# Sequence variants of a minibinder against a gene transfer agent protein

The target is a gene transfer agent protein from Rhodobacterales.

Target sequence: MQKEFRALLKGSAAVSALASAIDWGLLPQSVALPAIALELIDNADGLTMQGPDGLWRGRVQVDCYAGTYGGAVALSEAVIDLLSGYRSGNWRLIMLVAQRSNTETRASDQPYRISVDFMTNWRKTNG

Starting binder sequence: SELLKEMKKEMPELYAEFYDMMIEAIRQDMRADPGMSKYEVQRKRRLIERQMIKVFLKAKKALQ

This is the structural model for those sequences.
Amino acid sequence: MQKEFRALLKGSAAVSALASAIDWGLLPQSVALPAIALELIDNADGLTMQGPDGLWRGRVQVDCYAGTYGGAVALSEAVIDLLSGYRSGNWRLIMLVAQRSNTETRASDQPYRISVDFMTNWRKTNG
Amino acid sequence: SELLKEMKKEMPELYAEFYDMMIEAIRQDMRADPGMSKYEVQRKRRLIERQMIKVFLKAKKALQ
Repeated sequence: MQKEFRALLKGSAAVSALASAIDWGLLPQSVALPAIALELIDNADGLTMQGPDGLWRGRVQVDCYAGTYGGAVALSEAVIDLLSGYRSGNWRLIMLVAQRSNTETRASDQPYRISVDFMTNWRKTNG
Repeated sequence: SELLKEMKKEMPELYAEFYDMMIEAIRQDMRADPGMSKYEVQRKRRLIERQMIKVFLKAKKALQ
């Protein structure tokens, strides 16, 4: 699921035109902005779990970093346009469920960040 | 809203899948912040319901 989620973002012309990097985990401090960091959010169970219906249910936090607030917004909008309501192939549904920013809490030397969370239902086909 | 009622009637399986995701997302947020107000919960529902409507209108258009 994680590899396939990153591949959706990299395959989007709109997202790839804006983001210089799209990676799971921490981005290097020297990364060129705008950039995307991905994190699988720990639930009450602490893991993404396969349910009784054979679906892998998860929640992914997508952090959109930019040097300006408008840049972070533009990147987050491209991500939302791609992913919210996405249904194709192994993806039964991807849905935007949360959005937040660091604008009120950021230090002046930190990049702007908009974080969007997606719930995912992913099904591996052909065993 | 009237569009969500229409979605439930016309595309009940799609509606149920979105509704279940919405409820689970809200449950997760309430566990992370037990002090979340009724107003904050309603804001989260409205965000997700707007996504549901957007997908419904796309799906309805594709059937035409």

Every structure described here is a computed model, and every binding outcome is a prediction drawn from those models rather than a measurement.

## Round 1: Met22→Val

Met22, on the binder's second helix, only grazes target Met95. With valine in its place, predicted affinity falls, and the starting design remains the reference, the best variant so far. Val22 makes no lasting contact with the target. So marginal a contact hardly explains the result; valine's poorer fit to a helix may contribute.

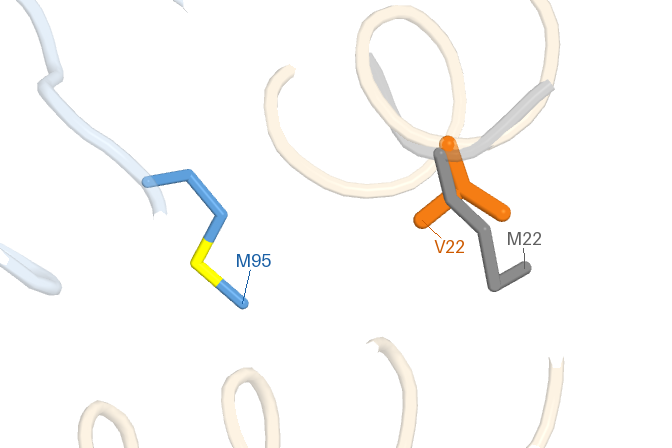
Met22→Val beside target Met95, with the old side chain in gray, the new one in orange and the target in blue. Throughout, dashed lines are the polar contacts of just the one model drawn; the text goes by what most predictions agree on, which may be fewer bonds.

## Round 2: Leu47→Met and Leu63→Ala

Both mutations lie on the binder's third helix, where Leu47 rests against target Ala98 and Leu63 has no stable target contact. The modelled interface improves, and the double mutant becomes the reference.

Met47 lies against target Leu96 and Val97, whose backbones gain hydrogen bonds from binder Gln51 and Lys44, respectively, although binder Ala25 and Ile48 lose some packing. Ala63 stays out of contact. The flexible methionine is the likelier cause, but the two mutations are not tested separately.

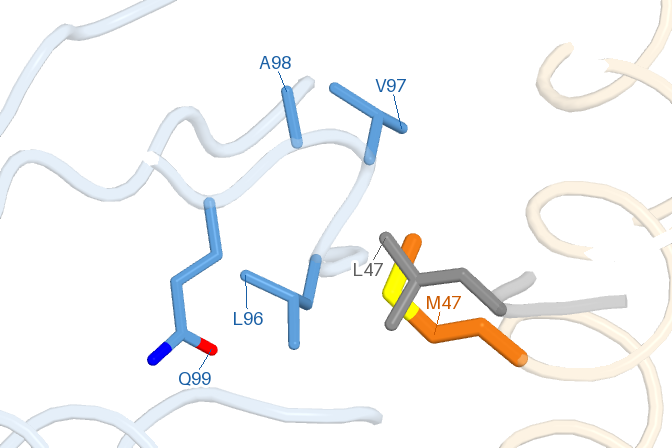
Leu47→Met with target Leu96, Val97, Ala98 and Gln99.

## Round 3: Met47→Phe

Phenylalanine replaces the methionine that touches target Leu96 and Val97. Predicted affinity rises, making this variant the reference.

Phe47 spans the target strand from Leu96 to Gln99. Binder Ala25 and Ile48 recover their packing, and the Ala25 backbone hydrogen-bonds to target Arg59, while binder Lys44 and Gln51 lose their hydrogen bonds to the target. Broad coverage of the strand by an aromatic ring appears to outweigh those polar losses.

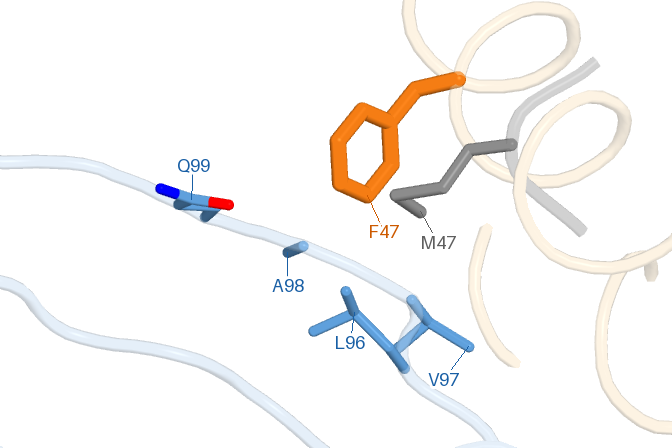
Met47→Phe with target residues Leu96 to Gln99.

## Round 4: Glu17→Asp and Phe47→Arg

Glu17, on the binder's second helix, forms salt bridges with target Arg87 and Arg92, while Phe47 covers target Leu96 to Gln99. With both replaced, the modelled interface deteriorates, and neither mutation is kept.

Asp17 preserves the salt bridges, but Arg47 finds no steady partner. The hydrogen bonds of binder Lys44 and Gln51 return without making up the difference. Loss of the ring is the probable cause, though a cost from Asp17 cannot be excluded.

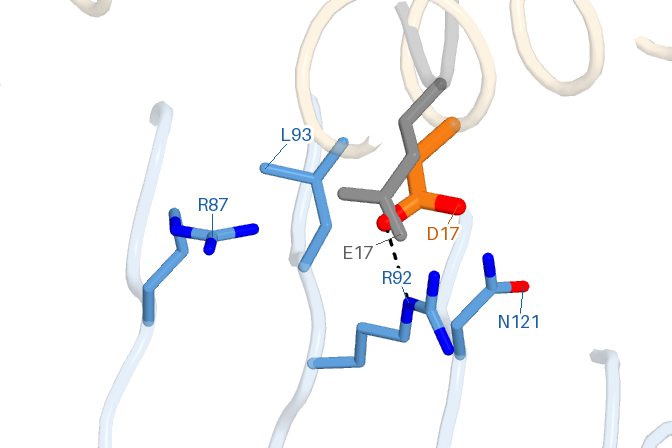
Glu17→Asp with target Arg87, Arg92, Leu93 and Asn121.

## Round 5: Phe47→Asn

Here the ring lying along target Leu96 to Gln99 is exchanged for a small polar amide, with no other mutation. Predicted affinity falls sharply, so Phe47 stays. Asn47 has no persistent contact with the target, which suggests that this stretch of strand needs a large nonpolar partner.

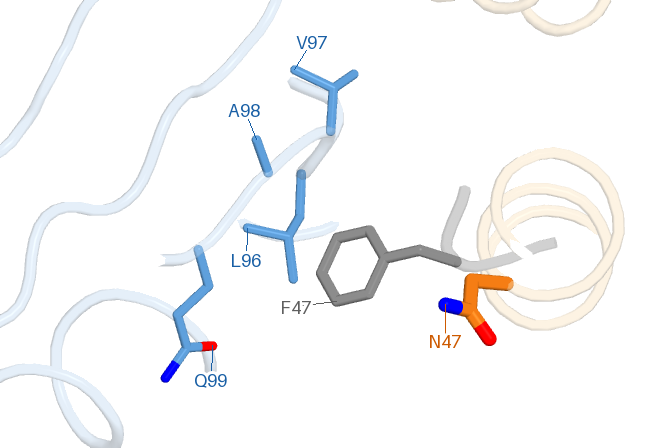
Phe47→Asn beside target Leu96, Val97, Ala98 and Gln99.

## Round 6: Glu17→Gln

Glutamine keeps the shape of Glu17 but removes the charge that pairs with target Arg87 and Arg92. Predicted affinity is essentially unchanged, and the reference stands. Gln17 merely brushes those arginines and target Leu93 and Asn121. The salt bridges seem to add little, perhaps because water solvates the charged groups about as well.

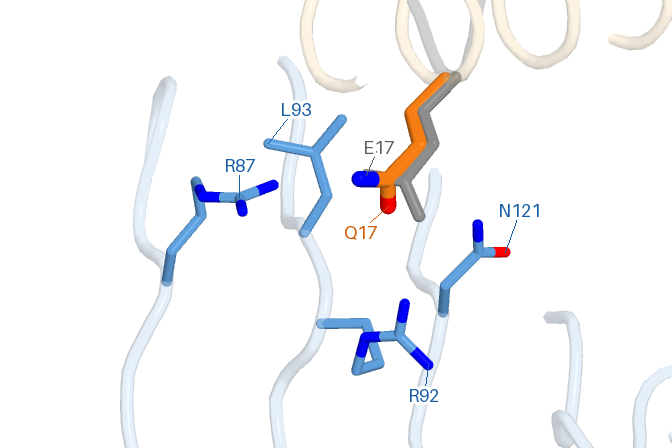
Glu17→Gln with target Arg87, Arg92, Leu93 and Asn121.

## Round 7: Asp29→Trp

Asp29, on the binder's second helix, forms a salt bridge with target Arg59. When tryptophan takes its place, the modelled interface deteriorates, and aspartate is retained.

Trp29 touches target Val97, and binder Lys58 gains a hydrogen bond to the backbone of target Asp81. However, target Arg59 loses both the salt bridge and its bond to the backbone of binder Ala25. The new contacts apparently cannot repay the disruption around this arginine.

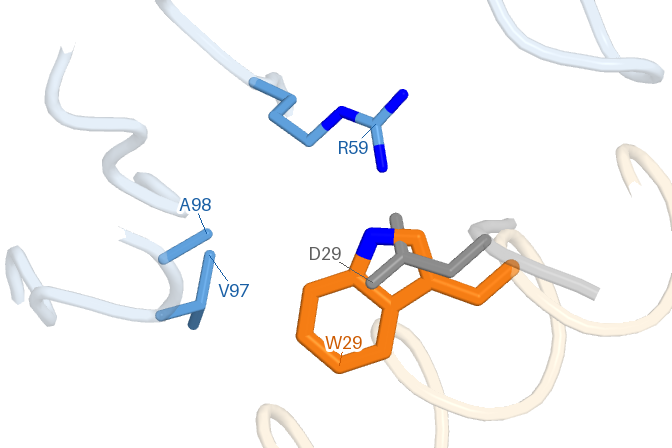
Asp29→Trp with target Arg59, Val97 and Ala98.

## Round 8: Phe18→Ser

Phe18, on the binder's second helix, sits against target Leu93 and Met95, and serine is much smaller. Predicted affinity rises, and the Ser18 variant becomes the reference.

Ser18 still touches target Met95. Binder Leu14 now reaches target Leu93, binder Val55 reaches target Met95, and binder Lys58 hydrogen-bonds to the backbone of target Asp81. Some packing by binder Phe47 and Ile48 is lost, as is the salt bridge from binder Glu17 to target Arg87. A plausible reading is that the ring crowds this patch, and that removing it lets neighbouring side chains settle onto the target.

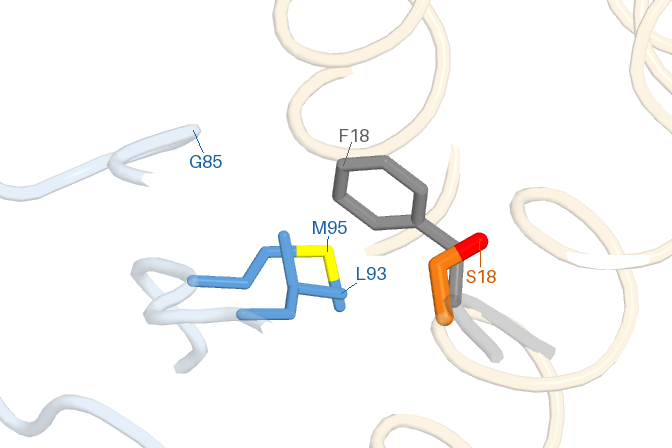
Phe18→Ser with target Gly85, Leu93 and Met95.

## Round 9: Gln28→Glu

Gln28, on the binder's second helix, hydrogen-bonds to target Arg59. Its charged counterpart leaves predicted affinity about level and is not carried forward. Glu28 forms a salt bridge with the same arginine and touches target Asn43. Since binder Asp29 already pairs with that arginine, another negative charge may have little to add.

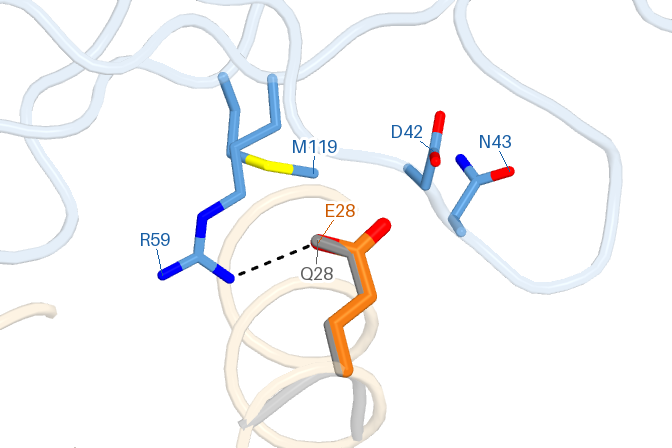
Gln28→Glu with target Asp42, Asn43, Arg59 and Met119.

## Round 10: Ser18→Thr and Val55→Ile

Each mutation adds a carbon. Binder Ser18 touches target Met95, while Val55, on the third helix, touches target Gly85 and Met95. The modelled interface neither improves nor deteriorates appreciably, and the reference is kept.

Both new residues preserve these contacts, and Ile55 adds target Ser84. Binder Glu17 regains its salt bridge to target Arg87 but loses its hydrogen bond to target Asn121, and packing around target Leu93 thins. These shifts may cancel out.

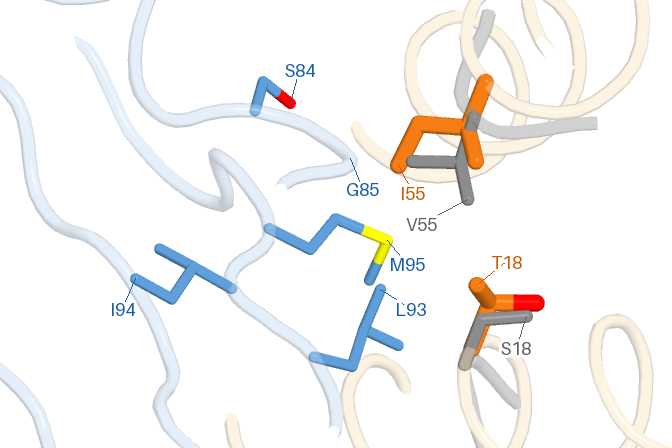
Ser18→Thr and Val55→Ile with target Ser84, Gly85, Leu93, Ile94 and Met95.

## Round 11: Gln28→Val and Met52→Trp

In the reference, Gln28 hydrogen-bonds to target Arg59, and Met52, on the binder's third helix, lies against target Met95. Predicted affinity falls with this pair, and both mutations are dropped.

Val28 touches the arginine but has no side-chain group to hydrogen-bond with it. Trp52 keeps contact with target Met95, whereas binder Ser18 loses it, and the contacts of binder Glu17 shift as in round 10. The missing hydrogen bond, crowding by tryptophan, or both could be responsible.

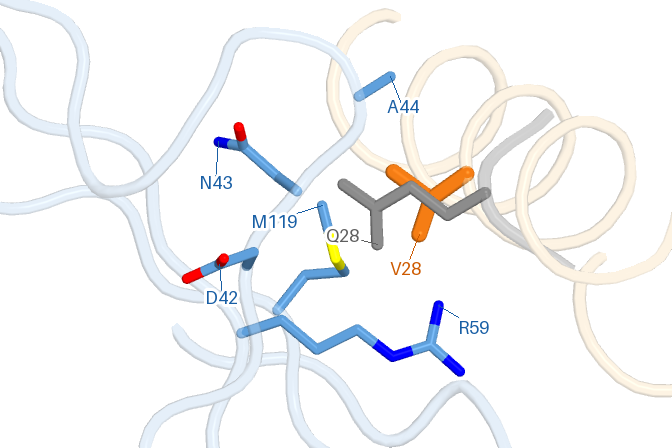
Gln28→Val with target Asp42, Asn43, Ala44, Arg59 and Met119.

## Round 12: Ile48→Val and Lys58→Arg

On the binder's third helix, Ile48 contacts target Val97, and Lys58 lies over target Gly85 while hydrogen-bonding to the backbone at Asp81 and Ser84. Predicted affinity holds steady, so the reference does not change. Val48 and Arg58 maintain these contacts, and Arg58 also bonds to the backbone of target Leu82. Both conservative replacements appear to do the work of the originals.

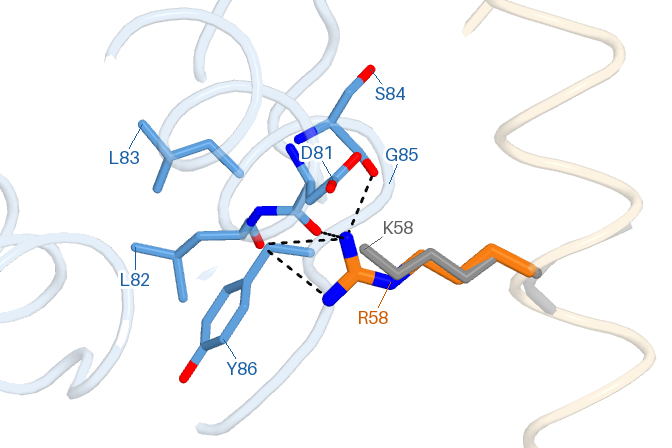
Lys58→Arg with target residues Asp81 to Tyr86.

## Round 13: Glu17→Arg

Binder Glu17 now rests against target Arg92, Leu93 and Asn121, with a salt bridge to the first and a hydrogen bond to the last. Reversing its charge makes little difference to predicted affinity, and glutamate stays. Arg17 loses the salt bridge but keeps the packing and the hydrogen bond, again suggesting that charge matters little here.

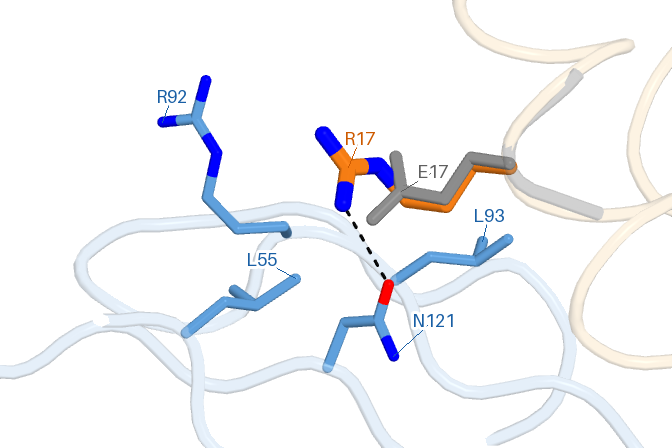
Glu17→Arg with target Leu55, Arg92, Leu93 and Asn121.

## Round 14: Glu17→Leu

Nonpolar leucine replaces the glutamate that bonds to target Arg92 and Asn121. The modelled interface is about as good as before, and the reference is retained. Leu17 lies against target Arg92, Leu93 and Asn121 without polar bonds, so the hydrogen bond also seems dispensable.

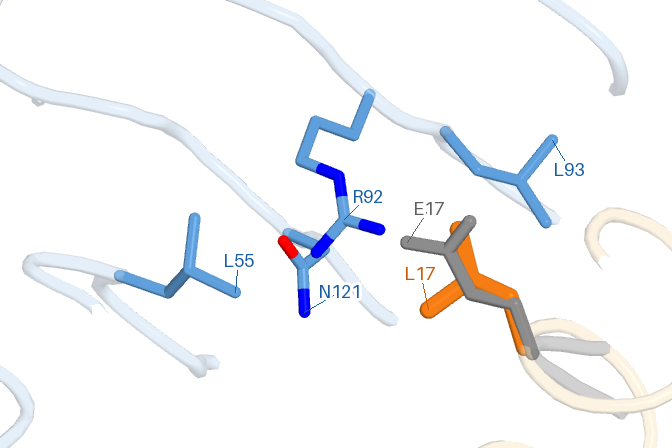
Glu17→Leu beside target Leu55, Arg92, Leu93 and Asn121.

## Round 15: Val55→Ile

Binder Val55, which contacts target Gly85 and Met95, is now enlarged on its own. There is no clear change in predicted affinity, and valine is kept. Ile55 additionally reaches target Leu93, while binder Lys58 loses its packing against target Gly85, possibly an even trade.

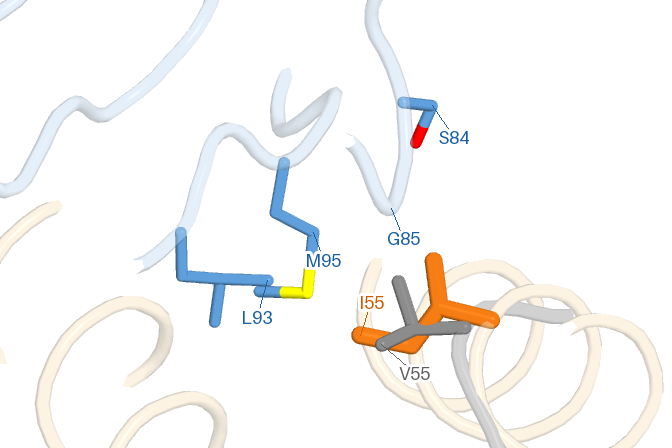
Val55→Ile with target Ser84, Gly85, Leu93 and Met95.

## Round 16: Ser18→Val

The serine touching target Met95 gives way to a compact nonpolar side chain. Predicted affinity stays much the same, and Ser18 remains in the reference. Val18 keeps that contact, and binder Phe47 regains target Gln99. Alongside the threonine and phenylalanine variants, this suggests that size matters more than polarity at position 18.

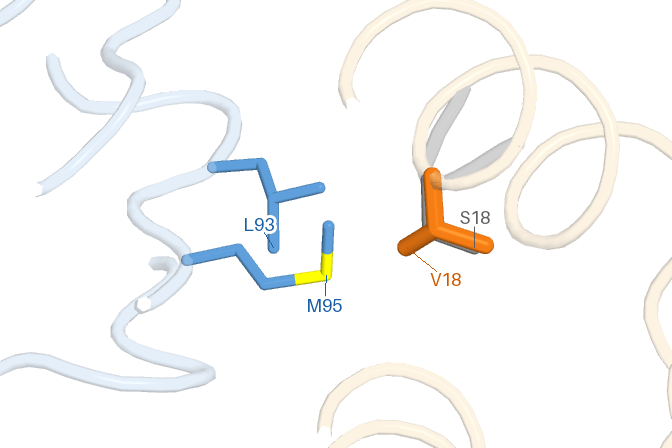
Ser18→Val with target Leu93 and Met95.

## Round 17: Asp33→Asn

Asp33 lies in a binder loop and has no regular contact with the target. Neutralizing it leaves the modelled interface comparable to the reference, and the mutation is not adopted. Asn33 is likewise out of contact, which probably accounts for the result.

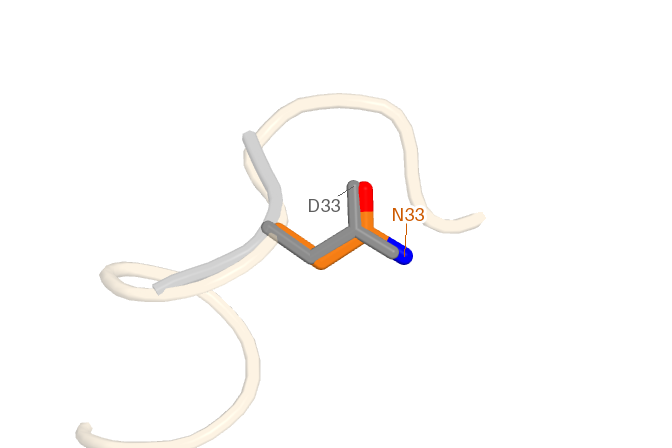
Asp33→Asn, with no target residue near enough to be drawn.

## The final design

The best design overall is the variant from round 8, which differs from the start by Phe18→Ser, Leu47→Phe and Leu63→Ala. Its modelled interface is greatly improved over the starting one and is predicted with confidence.

Final binder sequence: SELLKEMKKEMPELYAESYDMMIEAIRQDMRADPGMSKYEVQRKRRFIERQMIKVFLKAKKAAQ

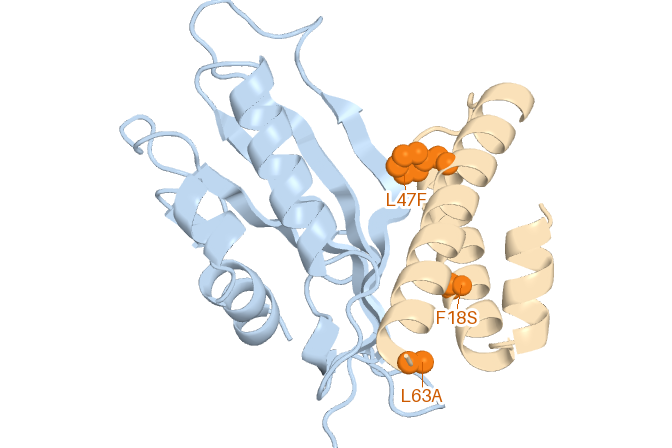
The final complex, with the target in pale blue, the binder in pale orange and the side chains that differ from the start as orange spheres.

## What the target wants from a binder

The predictions favor two helices covering a largely nonpolar face of the target's strands, with side-chain size matched to each site. Binder position 47 does best with a large hydrophobic residue, phenylalanine among those tried, against target Leu96 to Ala98. Position 18 instead suits a small residue, such as serine or valine, beside target Met95. Binder Leu14, Ala25, Ile48, Met52 and Val55 extend the nonpolar surface, and Met21, which is never varied, spans target Leu93, Met95 and Met119 to Asn121.

Among the polar contacts, the models favor aspartate at binder position 29 and probably a hydrogen-bond acceptor, glutamine or glutamate, at 28, both facing target Arg59. Lysine or arginine at binder position 58 can bond to the target backbone around Asp81 and Ser84. Position 17 tolerates acidic, neutral and basic residues despite the nearby target arginines.

The predictions argue against asparagine and probably arginine at binder position 47, a bulky ring at 18, valine at 22, tryptophan at 29, and the combination of Val28 with Trp52.